Client: My target is L-2-amino-thiazoline-4-carboxylic acid hydrolase from Lachnospiraceae, and I have an 84-residue minibinder. How does it sit?

Target sequence: MSEERMGNERETQINRNAIGHRAAWMGLIYEEAVKAGMDIEDVMRKAIAKRGEKDGEKFRARCEDTSDLSSFREVFLDDLGMSTFDMEVDECTADDLKIQFHYCPLLAAWKDLGMDDGQCAKLCDIAMDGDRNIASAMGLKFDLNGAIAEGCATCRLHFHK

Starting binder: GKSPEKEIMKEDMEFFLEAAKEVAKEQGMDDEVLDDLDSLYNFFIGLIDDGDDDDDDYYYFDGLQPAFLLFVVRLLAALQKKKQ

A model of the two together, with the target as the first chain:
């Protein structure tokens, strides 16, 4: 096994643990809000949307050609992100970027906490507001055509004009 | 130099603060609630800024962000109960 391959596997696991740890706290705080009768979903979606908008503006500024989704792919996807979510790019053209996630460290963390399927699906959809707002900042449309948290084999993301 | 992770954490806390204040306003909570949220944010930012950047460990700040979020939740939940 090459030293580079072993280093990449370790970076992936560190990143998955970090994302999973933050997701676990997100889930625990969500549960506390529900117990207190507070509708925290609106606060979470607004906050995640602000992060997504800011990240999307940074990606747009880095794109060589904002009219070409292959340029967006180069700034949006990196090797660590792709290995962390076990991503597969199904299509990348000037007009369409289609990605499958074969693993979701957020969902893994929520299941480890014992959260039920409905809560996991809700939190996953809330988290996707980040990607929805990245798309909006890029002037793109976004479809989530399936999610592991909803019982699908993969998460299916589609950024398009 | 500054830690990018520390700046991202502070930005996310600010985004959550802004979202909480928007929801509080939508629910008709008064300016005292908004001031309390600002005070809470400033307290946690002060703790983060007092941290030593020279020996920065990503996990030093790991508990401060979720503690801030939990206190915001508890504050808003208590105020919602009071209005009911």
């Amino acid at each position: 096994m090459s030293e580079e391959r072993m280093g990449n596997e370790r970076e992936t696991q560190i990143n998955r643990n970090a994302i999973g740890h933050r997701a676990a706290w997100m889930g625990l705080i969500y549960e506390e809000a529900v117990k207190a009768g507070m509708d925290i979903e609106d606060v979470m979606r607004k906050a995640i949307a602000k992060r997504g908008e800011k990240d999307g503006e940074k990606f747009r500024a880095r794109c060589e050609d904002t009219s070409d989704l292959s340029s967006f792919r180069e700034v949006f996807l990196d090797d660590l992100g792709m290995s962390t979510f076990d991503m597969e790019v199904d299509e990348c053209t000037a007009d369409d970027l289609k990605i499958q996630f074969h693993y979701c460290p957020l969902l893994a963390a929520w299941k480890d906490l014992g959260m039920d399927d409905g809560q996991c699906a809700k939190l996953c959809d809330i988290a996707m507001d980040g990607d929805r707002n990245i798309a909006s900042a890029m002037g793109l449309k976004f479809d989530l055509n399936g999610a592991i948290a909803e019982g699908c084999a993969t998460c299916r993301l589609h950024f398009h004009k | 130099g500054k830690s990018p992770e520390k700046e991202i954490m502070k930005e996310d806390m600010e985004f959550f603060l802004e979202a909480a204040k928007e929801v509080a306003k939508e629910q008709g909570m008064d300016d005292e609630v908004l001031d309390d949220l600002d005070s809470l944010y400033n307290f946690f930012i002060g703790l983060i800024d007092d941290g030593d950047d020279d020996d920065d460990d990503y996990y030093y700040f790991d508990g401060l962000q979720p503690a801030f979020l939990l206190f915001v939740v508890r504050l808003l939940a208590a105020l919602q109960k009071k209005k009911q």

Consultant: The structures and outcomes here are all computed, so any change in binding is predicted rather than measured. The binder uses its first and third helices. On helix 1, F15, F16, A19 and V23 lie along the target's stretch from D42 to K54, while E11, D12, E22 and E26 form salt bridges with its lysines and R51. On helix 3, P66, L69, L70, V73 and L76 cover the target's W25, I29, E32, A33, M38 and I40.

Client: What happens with D62Y/P66G in helix 3?

Consultant: The pair ranks higher than the start and becomes the incumbent, the design to beat. D62 only grazes the target's H21, whereas Y62 rests against H21 and R22, hydrogen-bonds to R22 and makes a backbone hydrogen bond with W25. G66 gives up most of the proline's contact with W25, and the binder's F16 reaches the target's I29. Tyrosine's broad ring and hydroxyl plausibly suit this patch, but the replacements arrive together, so neither can take the credit.

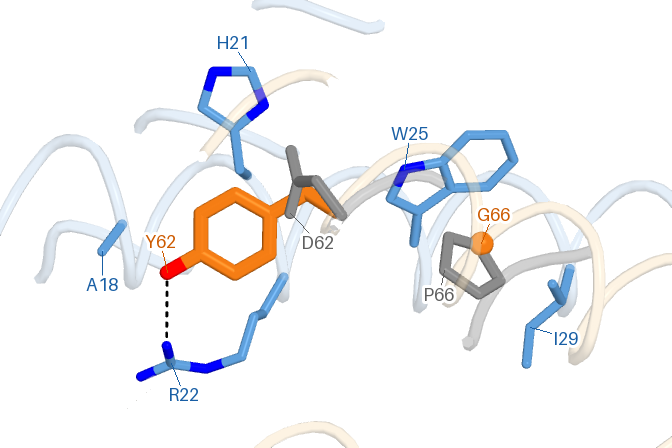
D62Y/P66G near target A18, H21, R22, W25 and I29, with old side chains gray, new ones orange and target residues blue. In every panel, a dashed line is a polar contact in that particular model; a bond that most other predictions lack is treated as absent in the text.

Client: And E11N, in helix 1?

Consultant: It is predicted to be severely damaging. E11 forms salt bridges with the target's R51 and K54 and leans on K54; N11 keeps no stable contact. Asparagine is shorter and neutral, so it probably lacks both the reach and the charge this basic patch calls for. The binder's D12 settles against R51 without making up the loss.

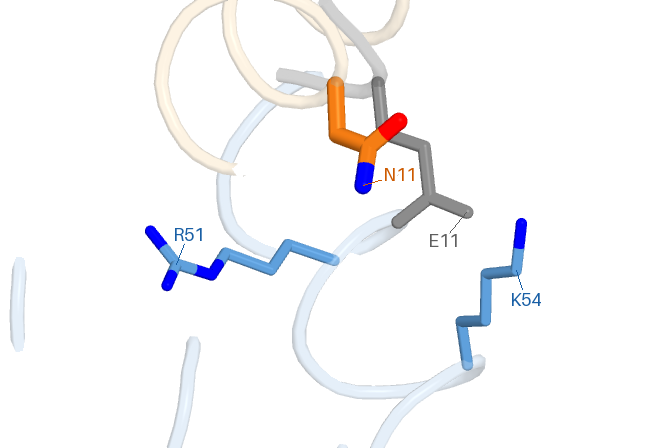
E11N beside target R51 and K54.

Client: How about L69Q, in helix 3?

Consultant: This candidate outperforms the incumbent in silico and replaces it, so later candidates build on D62Y/P66G/L69Q. Glutamine lies against the target's I29 as leucine does, while the binder's F16 loses its contact with I29. The contacts don't explain the gain, though a polar tip may suit a partly exposed position.

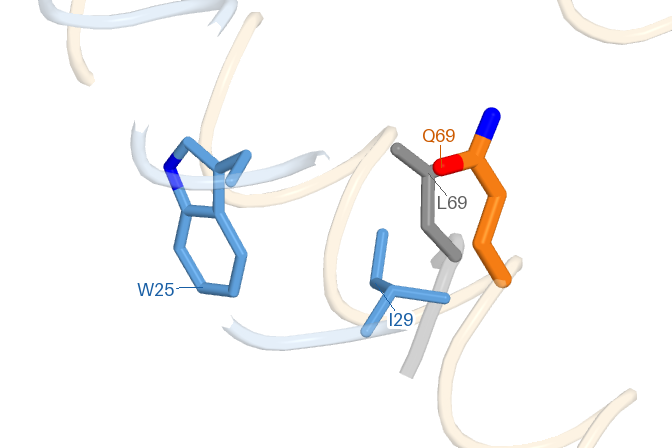
L69Q with target W25 and I29.

Client: What of I8E/K25E, both in helix 1?

Consultant: The ranking is essentially unchanged, so the incumbent stays. Position 8 keeps its backbone hydrogen bond with the target's R51. The glutamate also lies against R51 but comes near the target's D55, a like charge, and those effects may cancel. Binder position 25 has no lasting contact either way.

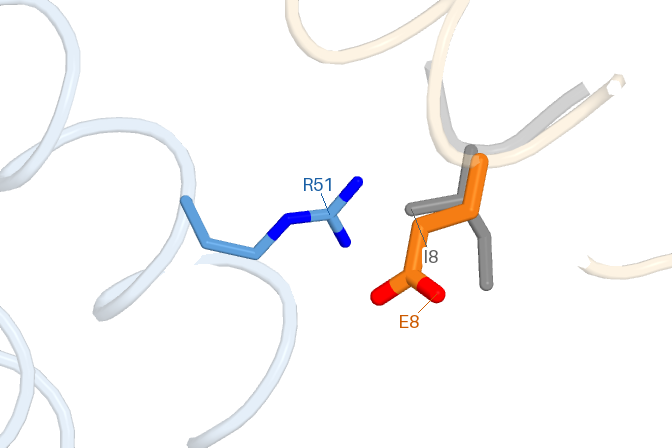
I8E next to target R51.

Client: Suppose helix 3 takes A78K.

Consultant: That is predicted to be tolerated, with no gain worth keeping. Neither alanine nor lysine engages the target here. The salt bridge from the binder's E22 to the target's K50 disappears, apparently at little cost.

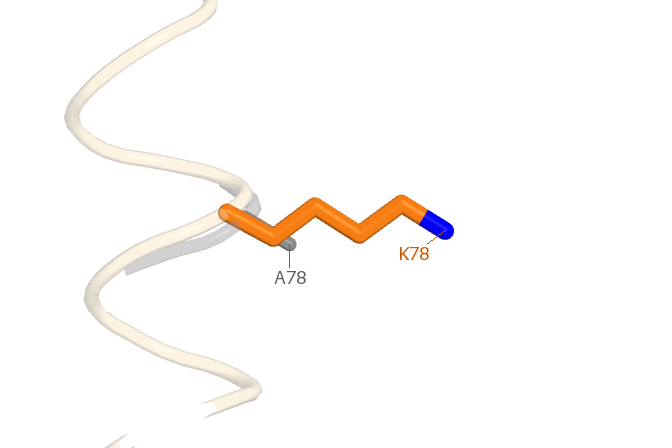
A78K, with no target residue close enough to draw.

Client: What does A20I do in helix 1?

Consultant: The calculation strongly disfavors it. A20 just brushes the target's V43, while isoleucine presses on V43 and M38. Its neighbors rearrange: the binder's F16 and A19 both leave the target's A47, F16 meets I40, and the binder's E22 trades packing on K46 for a salt bridge. I infer that the branched side chain wedges the helix out of its seat, despite adding hydrophobic contact.

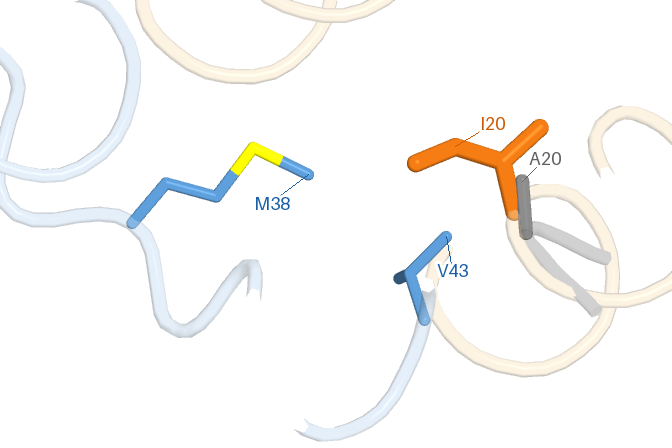
A20I with target M38 and V43.

Client: And K81F, near the end of helix 3?

Consultant: It ranks far lower. K81 skims the target's A36, and phenylalanine finds no steady partner. So small a contact change hardly accounts for the drop; leaving an aromatic ring exposed in place of a charge may contribute.

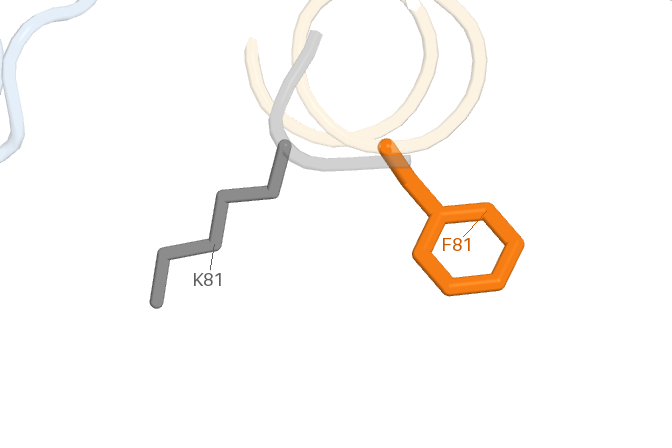
K81F, with the old binder laid onto the new pose and no target residue near enough to draw.

Client: How does G63V/V73L fare in the same helix?

Consultant: It underperforms badly in silico. V63 sits against the target's W25, which glycine scarcely reaches. L73 keeps the target's I40 but exchanges A33 for M38. Meanwhile the binder's L70 loses the target's E32, and its F15 loses A47. Extra bulk may disturb the seating of both helices, although I can't tell which replacement is responsible.

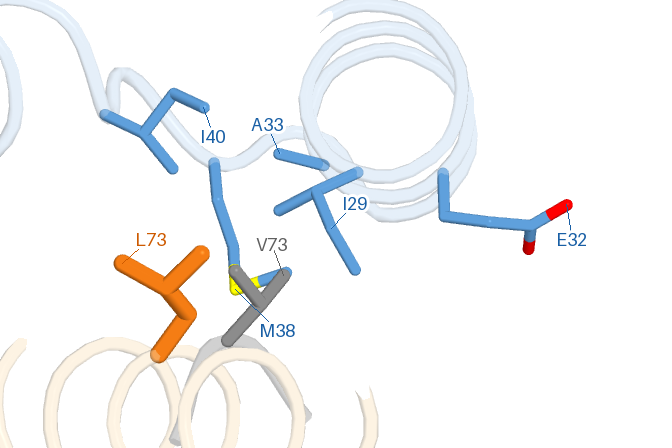
V73L among target I29, E32, A33, M38 and I40.

Client: What about A77Y, a turn further along?

Consultant: The tyrosine candidate ranks lower. A77 lightly touches the target's A36 and M38; Y77 rests on A36 alone, and the binder's V23 loses the target's K46. A large ring may fit poorly where the target's helix turns into a loop.

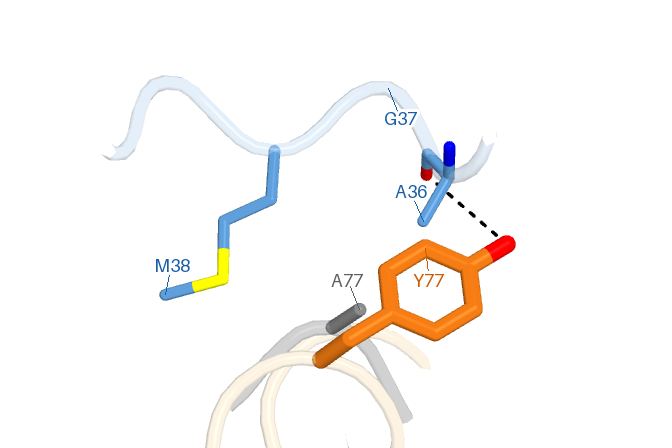
A77Y beside target A36, G37 and M38.

Client: And P4E/K83M, at opposite ends of the binder?

Consultant: Together they are predicted to be highly damaging. Neither position holds a target contact before or after, yet the pose shifts. The binder's Y59, Y62 and L70 lose their packing on the target's H21, R22 and E32, respectively, while its Q69 and L76 pick up W25 and I40. The shift may explain the drop, but its cause is unclear.

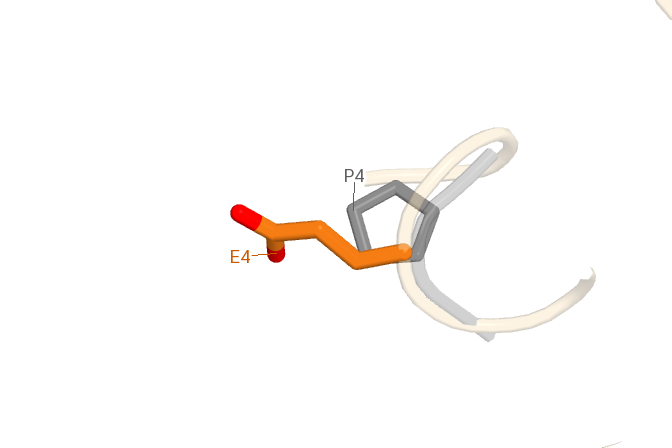
P4E, with no target residue within drawing range.

Client: What does I8E do alone?

Consultant: It ranks about level with the incumbent and isn't kept. Again the backbone bond with the target's R51 survives, and the glutamate lies against R51, close to D55. A backbone bond needs no particular side chain, which may explain the tolerance.

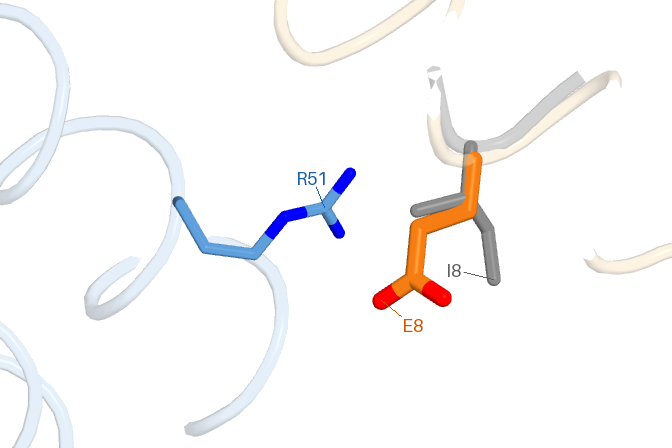
I8E and target R51.

Client: How about D12N/F43K, in helices 1 and 2?

Consultant: The pair is disfavored by the calculation. D12's salt bridge with the target's R51 becomes a hydrogen bond from N12, and the binder's I8 loses its backbone bond with that arginine. Binder position 43 makes no stable target contact either way. Losing the charge is a plausible cause, but F43K could also unsettle the binder's own fold.

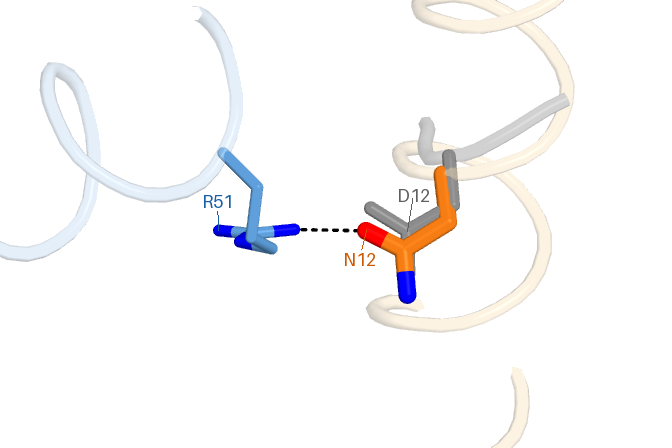
D12N next to target R51.

Client: And P4E/I8E?

Consultant: That combination is predicted to be tolerated, leaving the incumbent in place. E4 stays clear of the target, and E8 retains the backbone bond with the target's R51. Since P4E does no evident harm here, suspicion for the earlier drop falls on K83M or that particular pairing.

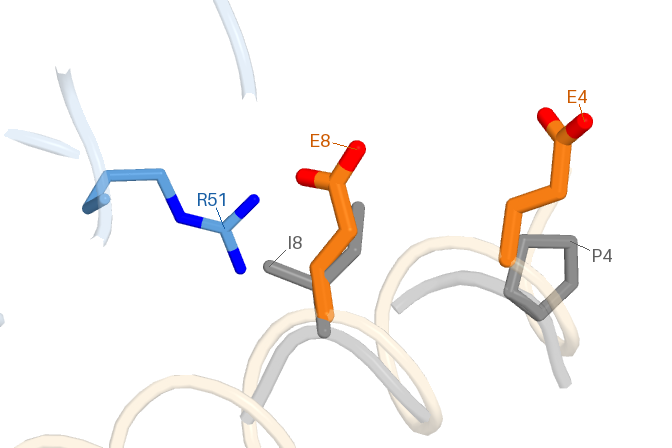
P4E/I8E with target R51.

Client: What happens with F15W in helix 1?

Consultant: It underperforms by a wide margin in silico. F15 nestles between the target's A47 and the long side chains of K50, R51 and K54. Tryptophan keeps those basic neighbors but loses A47, suggesting that the larger ring can't sit as deeply.

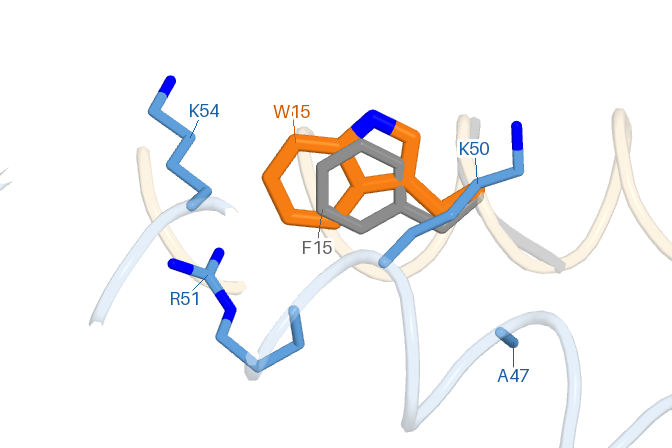
F15W among target A47, K50, R51 and K54.

Client: And D52P/L79K?

Consultant: The ranking scarcely moves, so it isn't adopted. Binder position 52, in a loop, and position 79, in helix 3, have no persistent target contact before or after, which fits the neutral result.

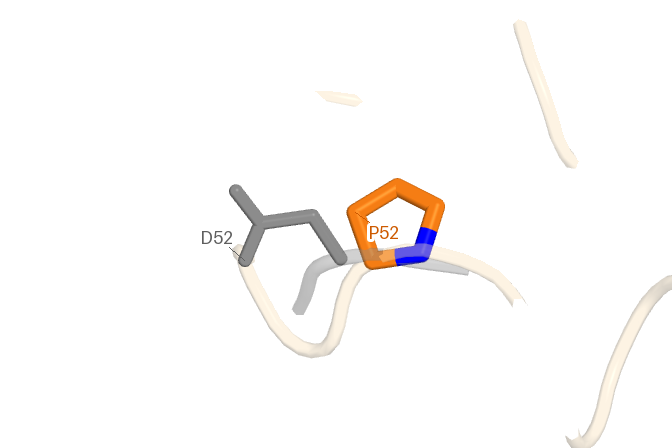
D52P, with no target residue close enough to show.

Client: Which design is best overall?

Consultant: The one carrying D62Y/P66G/L69Q. It ranks far higher than the start, and its interface is predicted with confidence.

Final binder: GKSPEKEIMKEDMEFFLEAAKEVAKEQGMDDEVLDDLDSLYNFFIGLIDDGDDDDDDYYYFYGLQGAFQLFVVRLLAALQKKKQ

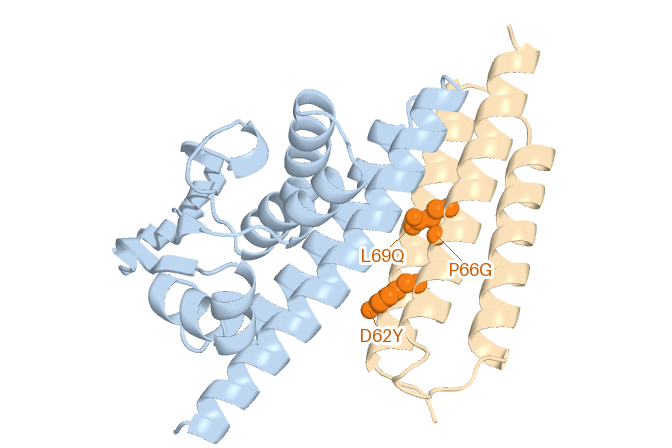
The whole final complex, with the target pale blue, the binder pale orange and side chains that differ from the start as orange spheres.

Client: So what does this target want from a binder?

Consultant: The predictions favor acidic side chains facing the target's R51 and K54, most clearly E11 and probably D12, beside a phenylalanine at 15 that reaches the target's A47. The binder's F16, A19 and V23 continue that hydrophobic strip, with E22 and E26 pairing with target lysines, though these positions go untested.

On helix 3, the calculation favors Y62 together with G66, near the target's H21, R22 and W25, and glutamine at 69 against its I29. In the final model, the binder's Y58 and Y59 also rest on the target's A18 and H21, its R74 pairs with E32, and its L70, V73 and L76 cover the stretch from E32 to I40.

The predictions argue against neutralizing E11, adding bulk at binder positions 15, 20 or 77, enlarging 63 and 73 together, or replacing K81 with phenylalanine. Positions 8, 25, 52, 78 and 79 accept the replacements tried, but distance from the target is no guarantee of tolerance, as P4E/K83M shows.